# Shaping a minibinder against a bacterial EF-hand domain-containing protein

The target is an EF-hand domain-containing protein from Alphaproteobacteria, possibly just one domain of it.

Target sequence: MALLGKGALLNWGGVLTDSEFDYNLWHSIEHMPERMNVKGFLRAIRCLGLKNTDYKDKYFMMYDVKNKGVLNSKEYLKRLNNPTPWTSSTLSKYVSPSRSICKVIKTKSLTSGICGFFVTIRIFSNNNKADIFTTFSKSLMIKNGILGIHYFKSDKKISDLKTKEKVIRGTQGDKDEIIENAIIIECLDIKKIKTLLLKKLKIKSDKNLKINYYQLQHVIELN

The starting design is an 85-residue minibinder: MSYSIILYNPNNDDDGSFIRVEVTYADKNGKKFRRIAGFPTKGPVKVFEPEKVDREELLKILRELAEETKDLSIKYLLKAFEKLS

The site centers on a target strand, Gln215 to Leu222, which pairs with the binder's third strand. On one side, a target helix carrying Phe21, Leu25 and Ile29 meets the binder's second helix. On the other, the target's Ile114 to Phe117 face the binder's second strand.

All structures and outcomes here are computed, with each effect judged by comparing modelled interfaces, and nothing is measured. Each candidate is built on the baseline, the best design up to that point, and compared with it.

## The paired strands and their neighbors

Q: What happens with lysine in place of the binder's Arg34 and glutamate in place of Arg35?

A: The pair is predicted to be neutral, so the baseline stays. Lys34 keeps the backbone pairing with the target's Glu221 but loses the salt bridge to it and a hydrogen bond to Asn223. Glu35 still reaches the target's His218 and Ile220 but lets go of Ser28. The arginines' extra bonds seem dispensable.

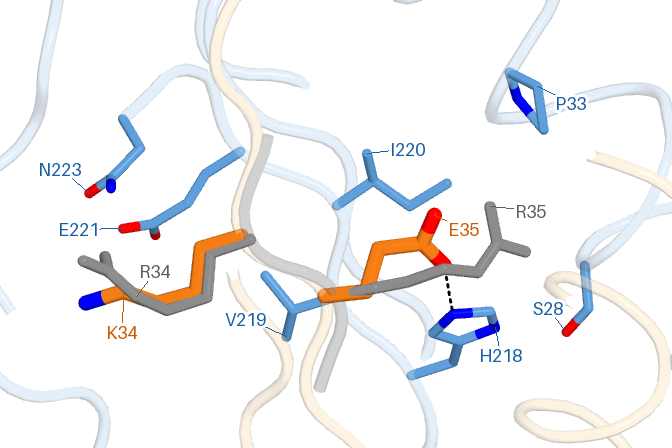
Lysine in place of Arg34 and glutamate in place of Arg35 near the target's His218 and Glu221, with old side chains gray, new ones orange and target residues blue. Here and below, any dashes link polar atoms that lie close in one sampled model; the discussion ignores those that don't recur across predictions.

Q: How does the binder fare with tyrosine in place of Phe18 and lysine in place of Arg20?

A: The modelled interface is about as good as before, and neither is kept. Tyr18 rests on the target's Gly116, Phe117 and Leu216, trading contact with Gln215 for a hydrogen bond to the Leu216 backbone. Lys20 bonds to the target's Ile114 backbone just as arginine does.

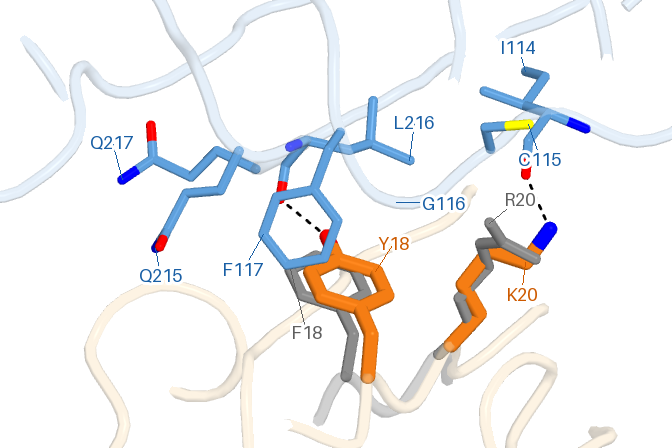
Tyrosine in place of Phe18 and lysine in place of Arg20, beside the target's Ile114, Phe117 and Leu216.

Q: What about valine in place of Ile36, with phenylalanine in place of Leu72?

A: This candidate is expected to be a much weaker binder and is dropped. Val36 keeps its backbone bond and packing with the target's Val219, while Phe72 leans on the target's Phe21, which leucine only grazes. Elsewhere, the binder loses touch with Met36 and Ile29. These small shifts hardly explain the loss, and neither substitution can be singled out.

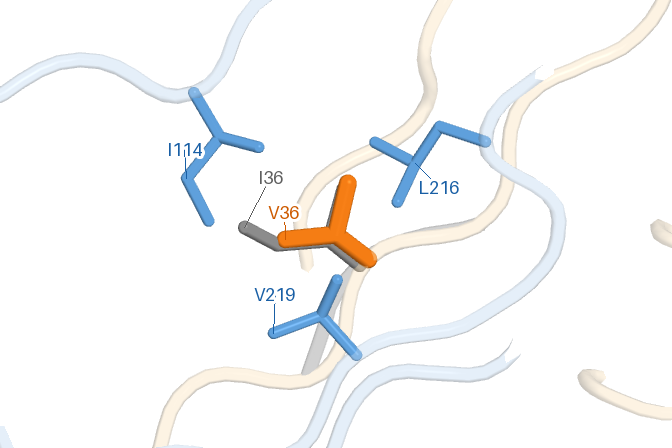
Valine in place of Ile36, near the target's Ile114, Leu216 and Val219.

Q: What does tryptophan in place of Gly38 do?

A: The modelled interface deteriorates, so glycine stays. The backbone bond to the target's Gln217 survives, and the ring settles against Gly116 and Leu216. However, the binder's Phe18 loses Gly116, and Arg20 and Arg35 each lose a hydrogen bond. The bulky ring probably crowds its neighbors.

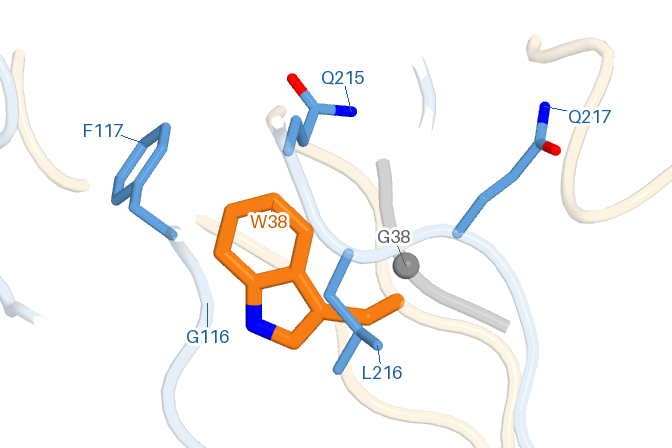
Tryptophan in place of Gly38, by the target's Gly116, Leu216 and Gln217.

Q: And asparagine in place of Arg34, with threonine in place of Arg35?

A: These are computed to be highly unfavorable and are discarded. The complex has no reliable modelled arrangement, so there are no new contacts to read. Since lysine and glutamate are tolerated here, losing the arginines is an insufficient explanation. Shorter side chains may cover the target's Ile220 and Glu221 poorly.

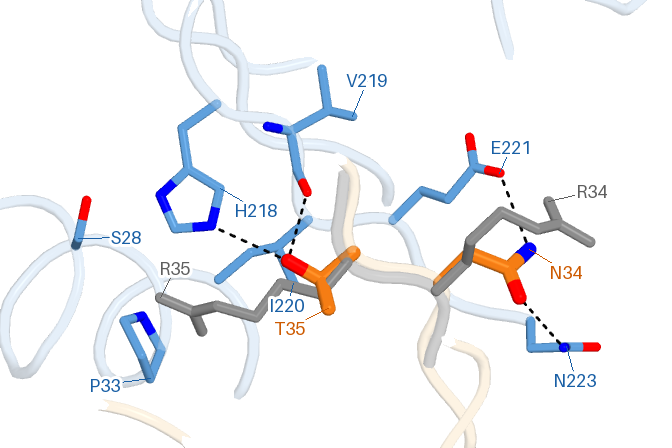
Asparagine in place of Arg34 and threonine in place of Arg35, near the target's His218, Ile220 and Glu221.

## The second strand

Q: What comes of phenylalanine in place of Arg20?

A: The modelled interaction gets stronger, and this becomes the baseline. Arginine offers a hydrogen bond to the target's Ile114 backbone, whereas the ring lies against Ile114, Gly116 and Leu216. Covering this nonpolar patch appears to be worth more than the bond that arginine or lysine provides.

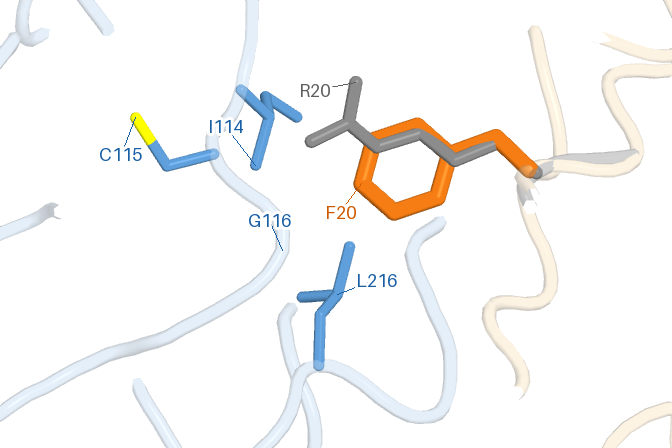
Phenylalanine in place of Arg20, by the target's Ile114, Gly116 and Leu216.

## Along the third strand

Q: What follows from glycine in place of Lys32 and leucine in place of Ile36?

A: Predicted binding is essentially unchanged, and the baseline stands. Gly32 keeps the backbone bond to the target's Asn223, which needs no side chain. Leu36, similar to isoleucine in size and greasiness, preserves both pairing and packing with the target's Val219.

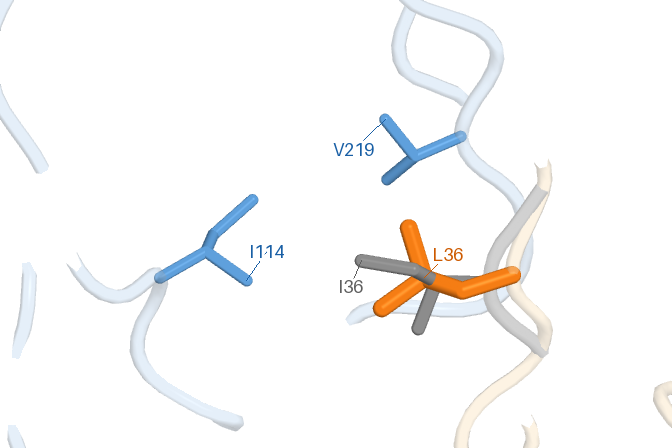
Leucine in place of Ile36, next to the target's Ile114 and Val219.

Q: How about glutamine in place of Ile36?

A: The modelled interface deteriorates sharply, and isoleucine remains. Gln36 still pairs through its backbone with the target's Val219, but the side-chain packing is gone. As this substitution comes alone, it points to a need for hydrophobic contact here, which a polar amide supplies poorly.

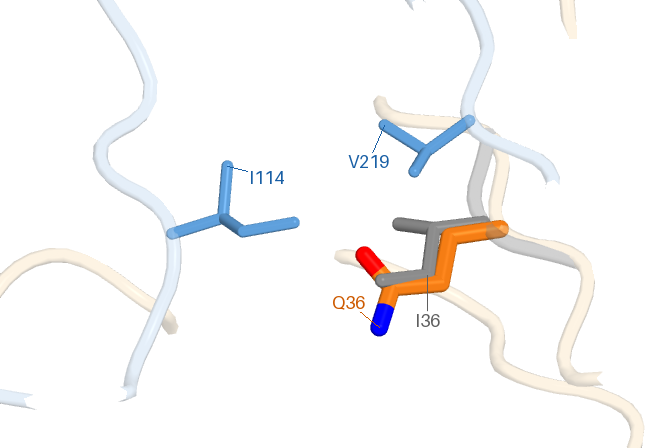
Glutamine in place of Ile36, next to the target's Ile114 and Val219.

Q: What is the effect of arginine in place of Lys31 and histidine in place of Lys83?

A: The candidate is expected to be a stronger binder, and both substitutions enter the baseline. Arg31 stays against the target's Leu222, while its hydrogen bond moves from the Met36 backbone to Asn37. His83 rests on the target's Ile29, as lysine does. The contacts do not reveal which change matters.

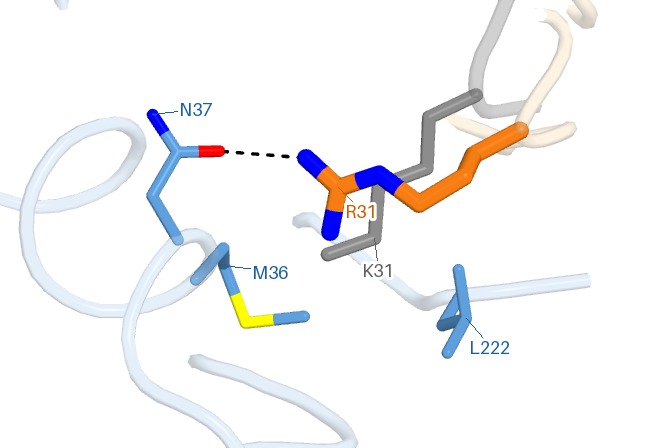
Arginine in place of Lys31, near the target's Met36, Asn37 and Leu222.

Q: Does glutamine in place of Arg35 make a difference?

A: It is predicted to be neutral and is not adopted. Like glutamate earlier, Gln35 keeps a hydrogen bond to the target's His218 and contact with Ile220, while giving up the Ser28 backbone. This position seems not to need a positive charge.

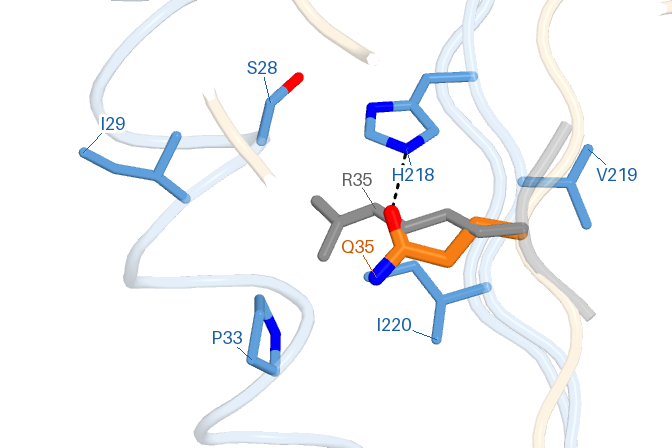
Glutamine in place of Arg35, among the target's Ser28, His218 and Ile220.

## The first and third strands

Q: What happens with glutamine in place of both Pro10 and Arg31?

A: The modelled interface improves, giving a new baseline. Proline only brushes the target, but Gln10 hydrogen-bonds to the backbone of Ile114 and Gly116 and touches Leu188, while the binder's Asn11 gives up its contacts nearby. Gln31 keeps the target's Leu222 but loses Asn37. The new bonds are a plausible source of the gain, though the substitutions come together.

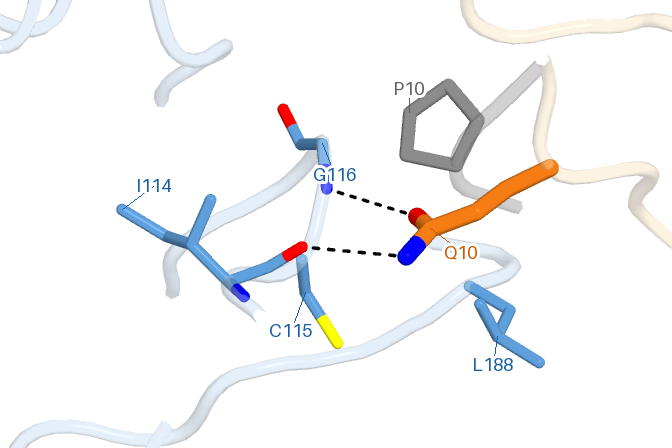
Glutamine in place of Pro10, beside the target's Ile114, Gly116 and Leu188.

Q: How does aspartate in place of Gly38 fare?

A: It is computed to be unfavorable and is set aside. Asp38 presses on the target's Leu216 and loses the backbone bond to Gln217, while the binder's Phe18 slips off Leu216. Taken with tryptophan, this suggests there is little room for a side chain.

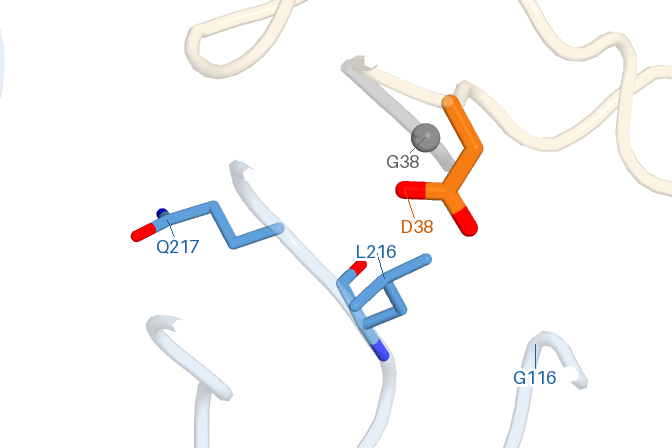
Aspartate in place of Gly38, by the target's Gly116, Leu216 and Gln217.

Q: What about tyrosine in place of Arg34, with asparagine in place of Phe39?

A: The modelled interaction gets far weaker, and the baseline holds. No dependable docking emerges, so contacts cannot explain why. Tyrosine cannot form a salt bridge with the target's Glu221, but the lysine candidate manages without one. Phe39 has no consistent target contact and might instead support the binder's fold.

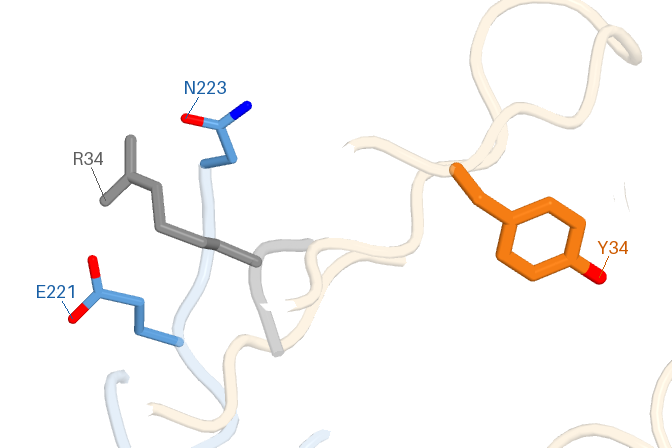
Tyrosine in place of Arg34, laid onto the earlier design's pose near the target's Glu221 and Asn223.

Q: What does isoleucine in place of Gln10 do?

A: This is predicted to be deleterious, so glutamine stays. Ile10 still touches the target's Leu188, but its hydrocarbon side chain cannot hydrogen-bond to the Ile114 and Gly116 backbone. That supports the idea that glutamine's amide contributes here.

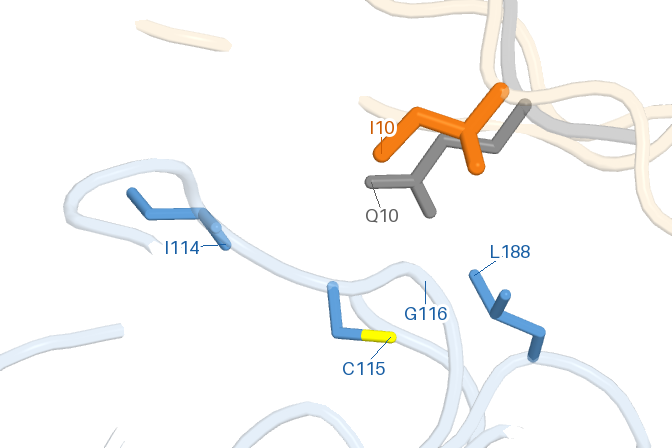
Isoleucine in place of Gln10, beside the target's Ile114, Gly116 and Leu188.

## The ends of the third strand

Q: What follows from lysine in place of Asn29 and leucine in place of Pro40?

A: The modelled interface is roughly level with the baseline, which is retained. Binder position 29 makes no lasting contact either way. Leu40 swaps proline's contact with the target's Gln215 for one with Phe117, apparently an even trade.

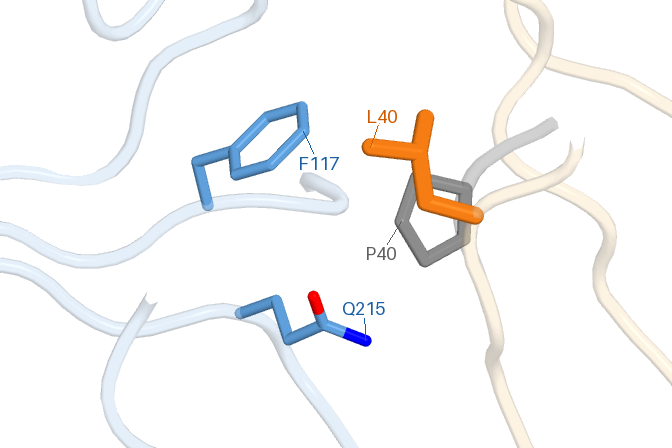
Leucine in place of Pro40, near the target's Phe117 and Gln215.

Q: And asparagine in place of Pro40?

A: It is predicted to be neutral and is not carried forward. Asn40 scarcely reaches the target's Phe117 and Gln215, while the binder's Asn12 and Phe18, respectively, pick up those contacts. Packing from position 40 seems optional.

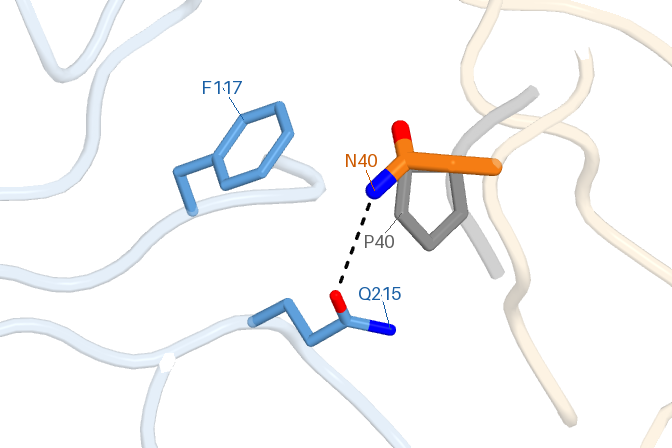
Asparagine in place of Pro40, near the target's Phe117 and Gln215.

## What this target wants

The best design overall carries Gln10, Phe20, Gln31 and His83. It has a confidently modelled interface and is expected to be a much stronger binder than the starting design.

Final sequence: MSYSIILYNQNNDDDGSFIFVEVTYADKNGQKFRRIAGFPTKGPVKVFEPEKVDREELLKILRELAEETKDLSIKYLLKAFEHLS

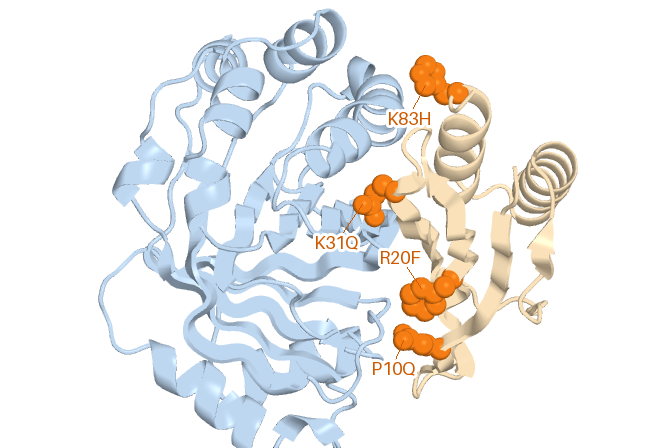
The final complex, with the target pale blue, the binder pale orange and side chains that differ from the start as orange spheres.

The predictions favor a binder strand that pairs through positions 32, 34, 36 and 38 with the target's Asn223, Glu221, Val219 and Gln217. Position 36 does best with isoleucine or leucine against Val219, and position 38 with glycine. Long polar side chains suit 34 and 35, while 29, 32 and 40 appear permissive.

Beside that strand, the predictions favor aromatic rings at binder positions 18 and 20 over the target's Ile114, Phe117 and Leu216, and glutamine at 10 to bond with the loop backbone. The binder's Phe33 covers the target's Met36, Ile220 and Leu222, and Tyr76 covers Phe21 and Leu25, though neither is varied here.

The predictions argue against glutamine at binder position 36, bulk or charge at 38, and isoleucine at 10. They also strongly disfavor Val36 with Phe72, Asn34 with Thr35, and Tyr34 with Asn39, pairs in which the blame cannot be divided.